User: The target is a STAS domain-containing protein from Streptomyces: MDATKPIVLVIAGHLTPAEVPRFYEELYERLYGELAALPDDFGAAEVICEVGGLVRPNLAAVEVLARLRLDARRRGCRVRLRGAARELRLLLDLVGLGDMAL
The starting binder is a nanobody: QVQLVETGGGLVQPGGSLRLSCTASGFPVNYYYMNWVRQAPGKGLEWLSGIVGYSDSTSYADSVKGRFTISRDNAKNTLYLQMNSLQPDDTAVYFCARASGLVSSPGSLDFEYWGQGTQVTVSS

The two are predicted to dock like this:
């Protein structure tokens, strides 16, 4: 796999308070699964999260995505959000994370 | 009561075109990762295409890229697959599917909700 090709994760569904821990676990498991599949000499990676299907996003979802960005940076990965709906963009702007959105 | 119903399959000659429809109920299609998958006779499932959010958030398997186009009509809550330049090895049952979890990788077959499938046969 080309070292410059982004890792793509698709996030979609109805996020309830009961689903927040599952969201966190699934996001990390998928990301770490993708990172483990990379060649040992892989350089910096870009992670694109397709978030247009995230139903009624809230600040807890934003916090999980922000934590993902921080954790990904420690592994040399940049996280970008693609397809963010207006509601999600407003939440990101509220907390100063608007630059995550493409 | 999530339900997916595919229509539009049929018999077509090589080089022909066909458009499949998948009408969803119980959820809005534009808020979920929606996918087309096929199963050729005697073969396993093959992921073809997925769409989420905006229309430019699409992805395709290499085997169909350039020939197949995924789209949707939110007012009709319907997913489409336009198939052009069809060949005999495109013969399969075609399914639409919605992901089972909140996070997916493109090309994953981990779907909880499936339609019944519609048969596409490409033959002289």
Where is the site?

Expert: It spans the target's strand and loop from Val8 to Leu15, a helical face from Glu19 to Glu34, and patches around Glu50, Val55 and Gly83. Numbering is sequential along each chain and follows no antibody scheme. Every structure, gain, loss and neutral result here is a computational estimate, not a measurement.

User: What does asparagine in place of the binder's Val103, in CDR3, do?

Expert: It is predicted to impair binding. Neither this mutant nor the start can be placed reliably on the target, so contacts cannot say why.

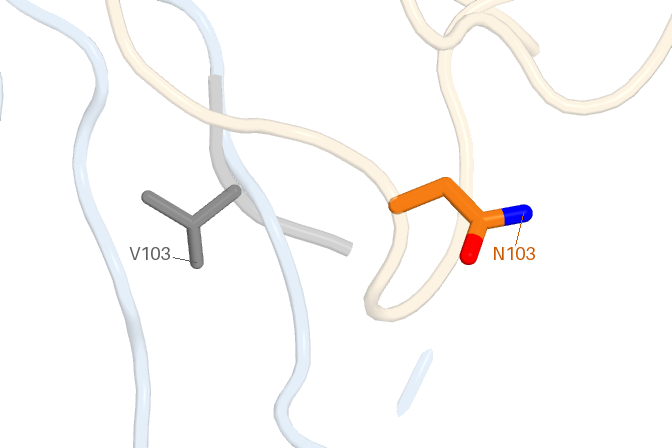
Asparagine (orange) in place of Val103 (gray), with the old binder overlaid on the new pose; target residues, blue elsewhere, are too distant to draw. Each close-up shows one of several predicted models, with close polar atoms joined by dashes; the discussion ignores those that don't recur across predictions.

User: And aspartate in place of Ser105, in the same loop?

Expert: This mutant is also a poorer predicted binder than the start. Its position on the target remains uncertain, leaving the loss unexplained.

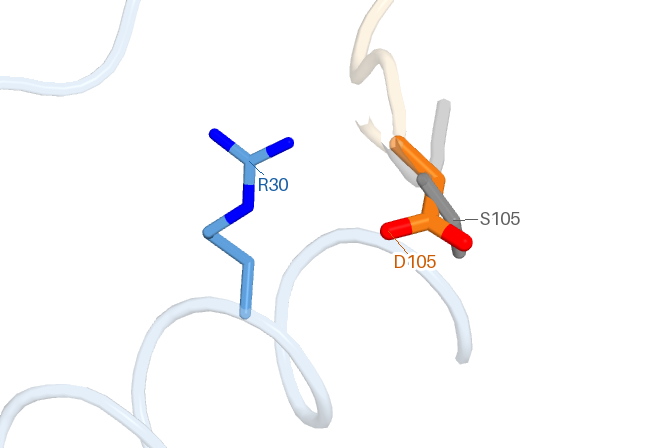
Aspartate in place of Ser105 near target Arg30, with the old binder overlaid on the new pose.

User: What about asparagine in place of Ser57, in CDR2?

Expert: Predicted binding is about the same. There is still no dependable interface to interpret, and the start remains the best design so far.

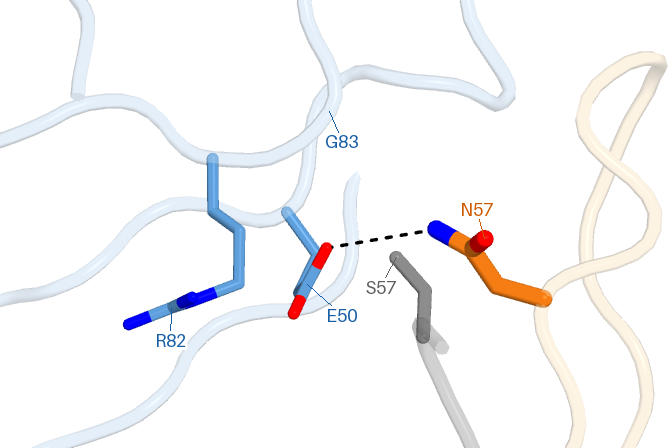
Asparagine in place of Ser57, with target Glu50, Arg82 and Gly83.

User: Phenylalanine in place of Leu102, in CDR3?

Expert: This edit is predicted to improve binding and is carried forward. The nanobody now has a well-defined placement, with Phe102 against the target's Leu15, Glu19, Arg22 and Phe23. Its backbone hydrogen-bonds to the target's Ala12 backbone and to Glu26. The broad ring probably fills the space between strand and helix better than leucine does.

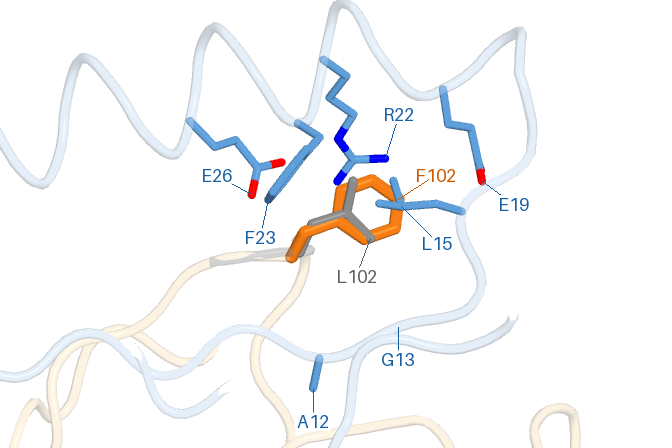
Phenylalanine in place of Leu102, with target Ala12, Leu15, Glu19, Arg22, Phe23 and Glu26.

User: How does tryptophan in place of Tyr32, in CDR1, fare?

Expert: It makes little difference to predicted binding, so tyrosine stays. Tyr32 rests on the target's Gly13, whereas the larger tryptophan only grazes neighbouring Ala12.

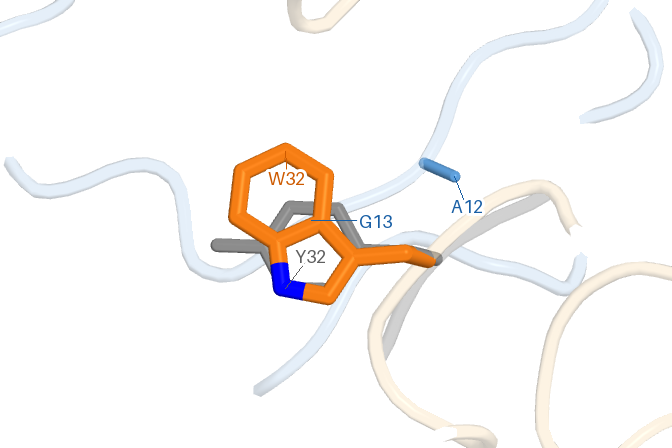
Tryptophan in place of Tyr32, with target Ala12 and Gly13.

User: Next door, aspartate in place of Tyr31?

Expert: The mutant is a better predicted binder and becomes the best design so far. Both residues make a backbone hydrogen bond with the target's Gly13. Tyrosine also lies against target His14 and Val55, while aspartate trades that packing for a hydrogen bond to His14. A short hydrogen-bond acceptor may suit this histidine better than a ring.

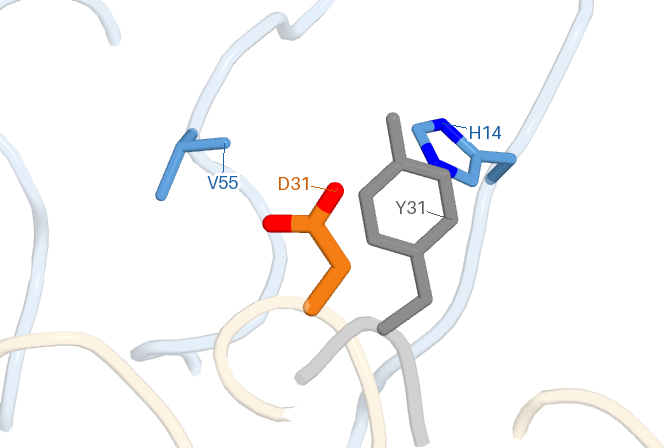
Aspartate in place of Tyr31, with target His14 and Val55.

User: Leucine in place of Tyr32?

Expert: It is predicted to impair binding severely. Tyrosine now covers the target's Gly13 and His14, but leucine merely brushes Ala12 and Gly13. The binder's Phe102 also loses target Leu15, although Asp31 gains contact with target Val55. A flat ring seems to fit this loop better than a branched side chain.

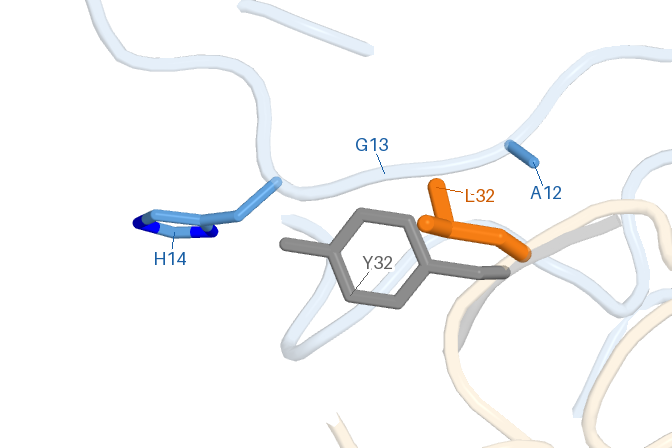
Leucine in place of Tyr32, with target Ala12, Gly13 and His14.

User: What happens with isoleucine in place of Val103?

Expert: The result is a poorer predicted binder. Valine nestles against the target helix at Phe23, Glu26, Leu27 and Arg30, its backbone hydrogen-bonded to Glu26 and Arg30. Isoleucine keeps all this and reaches target Leu9. In CDR1, Asp31 gains target Val55 while Tyr32 loses target Gly13, so the extra carbon may nudge the binder out of position.

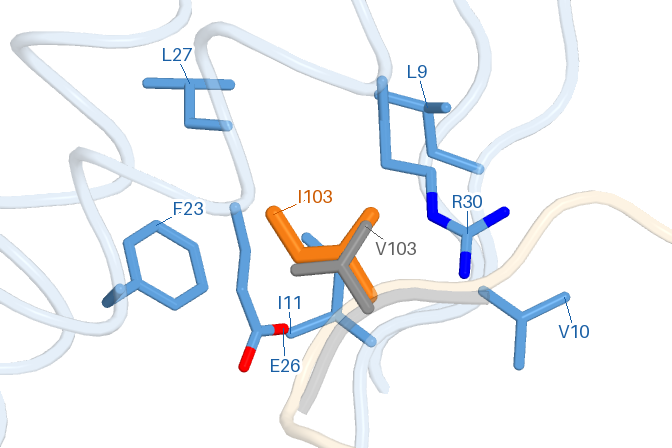
Isoleucine in place of Val103, with target Leu9, Phe23, Glu26, Leu27 and Arg30.

User: Histidine in place of Asp31?

Expert: This edit is predicted to impair binding. Histidine keeps the backbone bond to target Gly13 and touches target Val55, but the hydrogen bond to His14 goes. A new backbone bond between binder Tyr54 and target Gly52 apparently does not compensate.

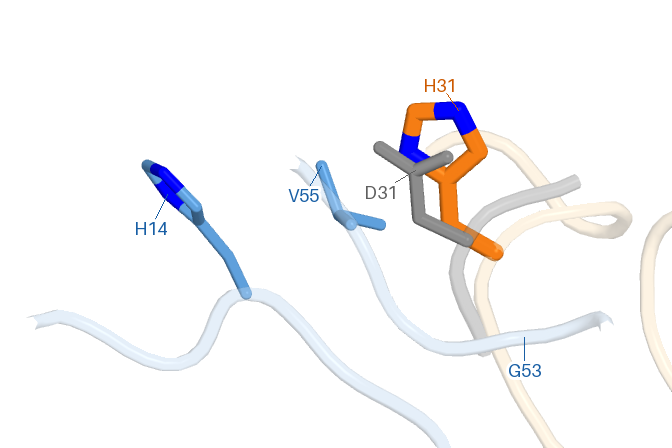
Histidine in place of Asp31, with target His14, Gly53 and Val55.

User: And glutamate in place of Phe102?

Expert: That gives a far poorer predicted binder, with no reliable placement. The likely cause is replacing a ring that contacts the target's Leu15 and Phe23 with a negative charge close to its Glu19 and Glu26.

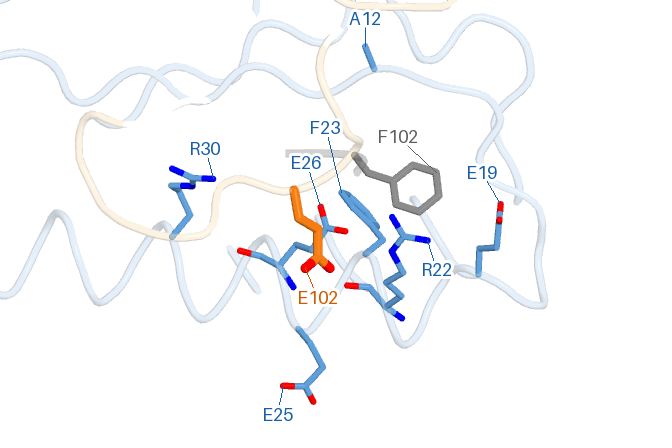
Glutamate in place of Phe102, overlaid on the earlier pose, with target Glu19, Arg22, Phe23 and Glu26.

User: Methionine in place of Val52, in CDR2?

Expert: It is predicted to impair binding greatly. Valine sits on Val10 of the target strand, and with methionine the arrangement of the complex becomes uncertain. There may be no room for a longer side chain.

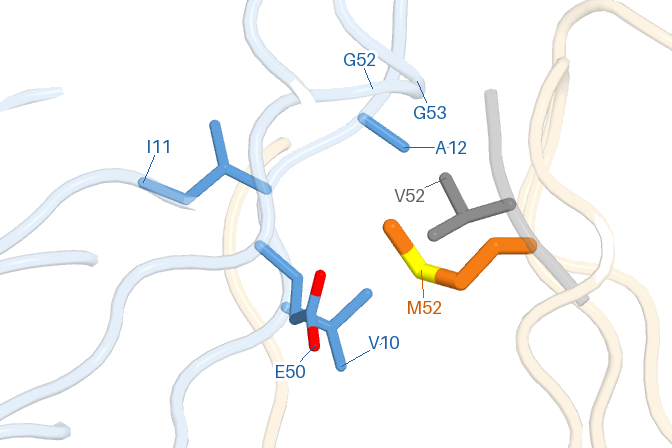
Methionine in place of Val52, with target Val10, Ala12 and Glu50.

User: What about valine in place of Ser104, in CDR3?

Expert: The mutant is a much poorer predicted binder and no longer docks convincingly. Ser104 pairs backbone to backbone with the target's Val10. Valine has the same backbone groups, so its branched side chain presumably hinders that close approach.

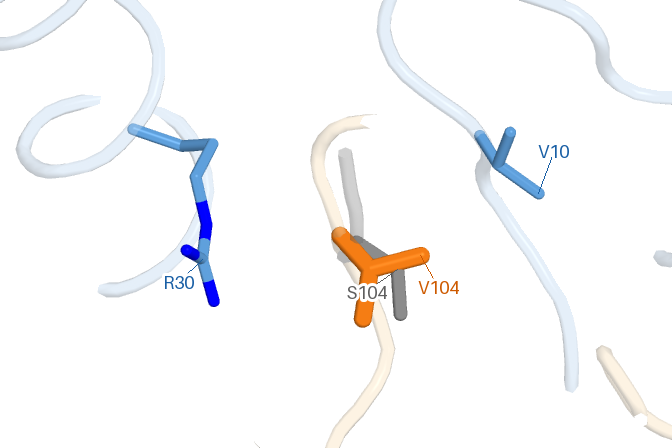
Valine in place of Ser104, with target Val10 and Arg30.

User: Isoleucine in place of Tyr54, in CDR2?

Expert: This is predicted to impair binding. Tyrosine spans two target loops, touching Val55 and Ala85. Isoleucine loses both contacts, though its backbone bonds to target Gly52 and the binder's Asp31 picks up Val55. The ring's reach appears to be worth more.

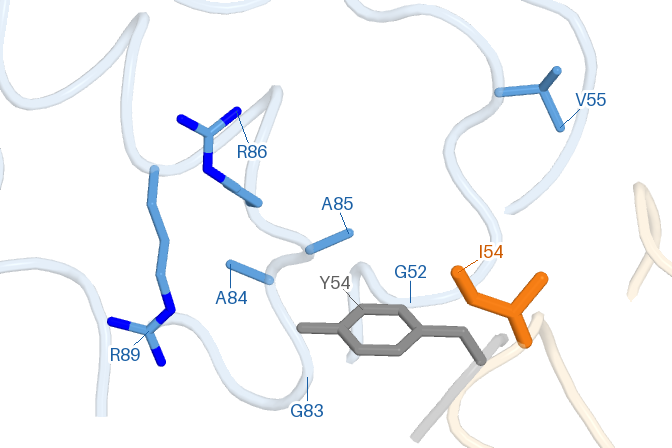
Isoleucine in place of Tyr54, with target Gly52, Val55 and Ala85.

User: How about leucine in place of Val103?

Expert: Leucine makes a far poorer predicted binder. Valine's fit against the target helix gives way to an unresolved interface. Together with the isoleucine mutant, this suggests a tight space where size and branching matter as well as hydrophobicity.

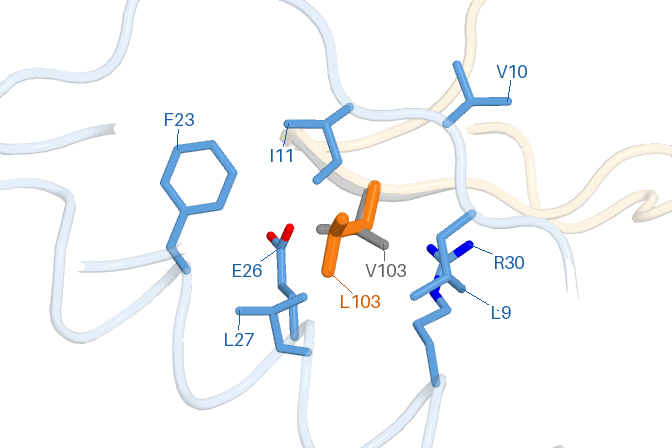
Leucine in place of Val103, with target Phe23, Glu26, Leu27 and Arg30.

User: Phenylalanine in place of Ser57?

Expert: It is predicted to improve binding, and the edit is kept. Serine's hydrogen bond to the target's Glu50 is replaced by packing across Val8, Val10 and Glu50, and binder Tyr54 gains contact with target Gly52. Covering the two valines plausibly explains why phenylalanine helps where polar asparagine, in the starting design, does not.

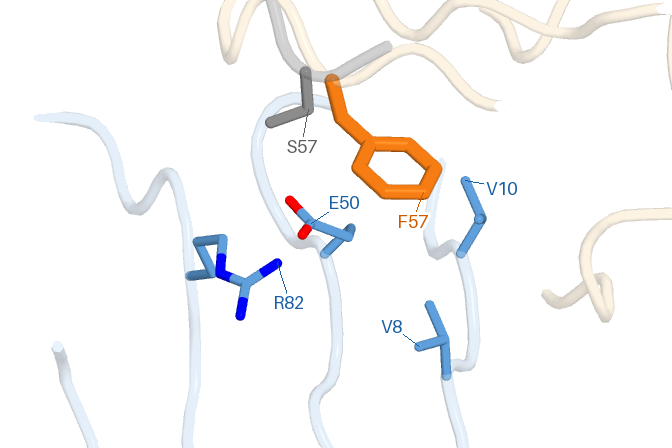
Phenylalanine in place of Ser57, with target Val8, Val10 and Glu50.

User: With Phe57 present, what does leucine in place of Tyr32 do?

Expert: It again yields a poorer predicted binder, though by a smaller margin. Tyrosine's packing on target Gly13 is reduced to glancing contact with Ala12 and Gly13, consistent with a preference for a ring.

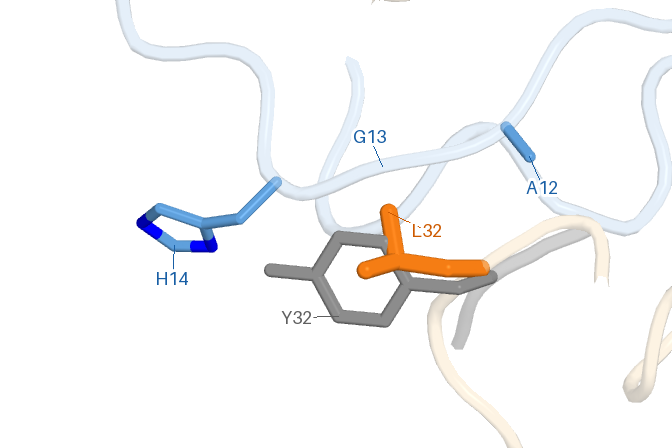
Leucine in place of Tyr32, beside target Ala12, Gly13 and His14.

User: Valine in place of Ser105?

Expert: This mutant is a better predicted binder and is now the best design so far. Serine hydrogen-bonds to the target's Glu34, whereas valine leans on both Arg30 and Glu34. These charged residues have nonpolar stems, which may favor valine over serine or aspartate.

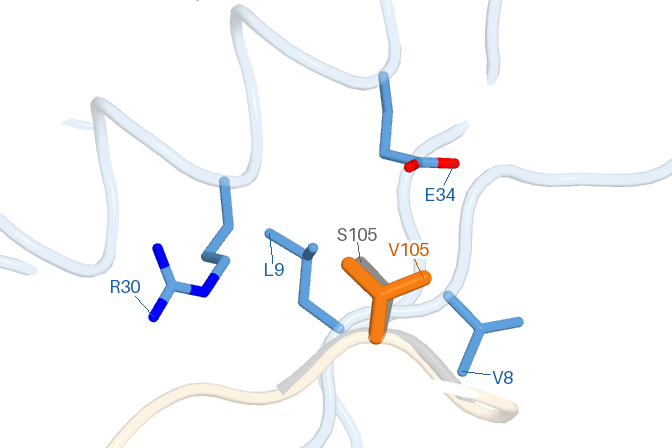
Valine in place of Ser105, with target Arg30 and Glu34.

User: And valine in place of Ser55, in CDR2?

Expert: Predicted binding is essentially unchanged, and serine stays. Serine touches target Gly83, while valine makes no lasting contact, and binder Phe102 loses a contact with target Gly13. Neither contact seems to contribute much.

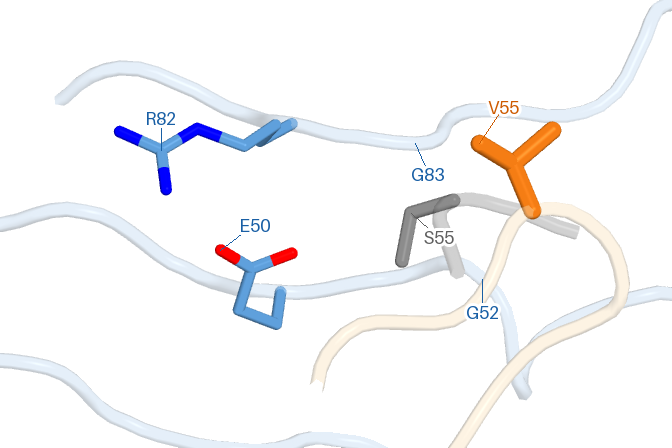
Valine in place of Ser55, with target Glu50, Gly52, Arg82 and Gly83.

User: Tyrosine in place of Phe57?

Expert: The two are comparable predicted binders, so phenylalanine is retained. Tyrosine still lies on the target's Val10 and Glu50 but loses Val8, and its hydroxyl brings no evident benefit.

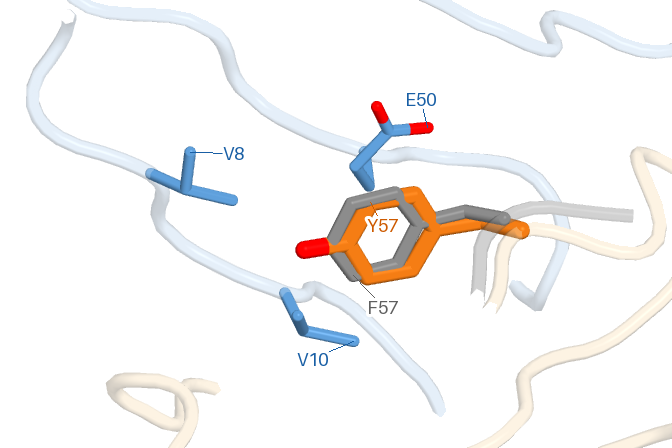
Tyrosine in place of Phe57, with target Val8, Val10 and Glu50.

User: Which design is best overall?

Expert: The one combining Asp31, Phe57, Phe102 and Val105, a far better predicted binder than the start, with a confidently modelled interface: QVQLVETGGGLVQPGGSLRLSCTASGFPVNDYYMNWVRQAPGKGLEWLSGIVGYSDFTSYADSVKGRFTISRDNAKNTLYLQMNSLQPDDTAVYFCARASGFVSVPGSLDFEYWGQGTQVTVSS

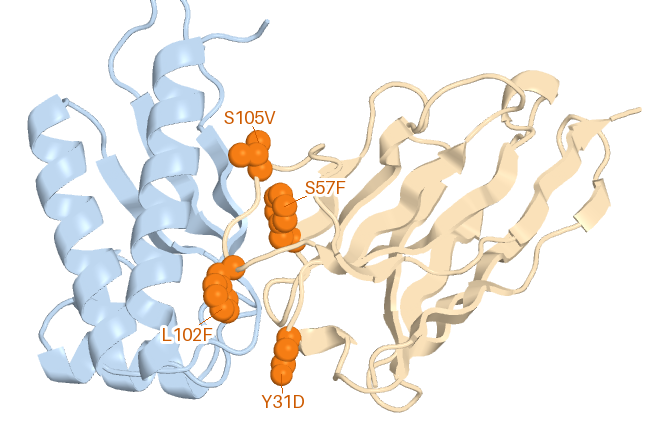
The final complex, with the target pale blue, the binder pale orange and side chains that differ from the start as orange spheres.

User: What does this target want from a binder?

Expert: The predictions favor a CDR3 that engages both strand and helix: phenylalanine at 102, compact valines at 103 and 105, and a small serine at 104. Its backbone bonds to the target's Val10 and Ala12, while binder Pro106 covers target Val8 and Val10 and binder Asp110 forms a salt bridge with target Arg30.

In CDR2 they favor valine at 52 and an aromatic ring at 57 over the target strand, with tyrosine at 54 reaching the loops. In CDR1, where Tyr33 also rests on target Val10, they favor a ring at 32 and aspartate at 31, although the aspartate's bond to target His14 does not persist in the final model.

They argue against extra bulk at binder positions 52, 103 and 104, negative charge at 102 or 105, asparagine at 103, and branched aliphatic replacements for the rings at 32 and 54.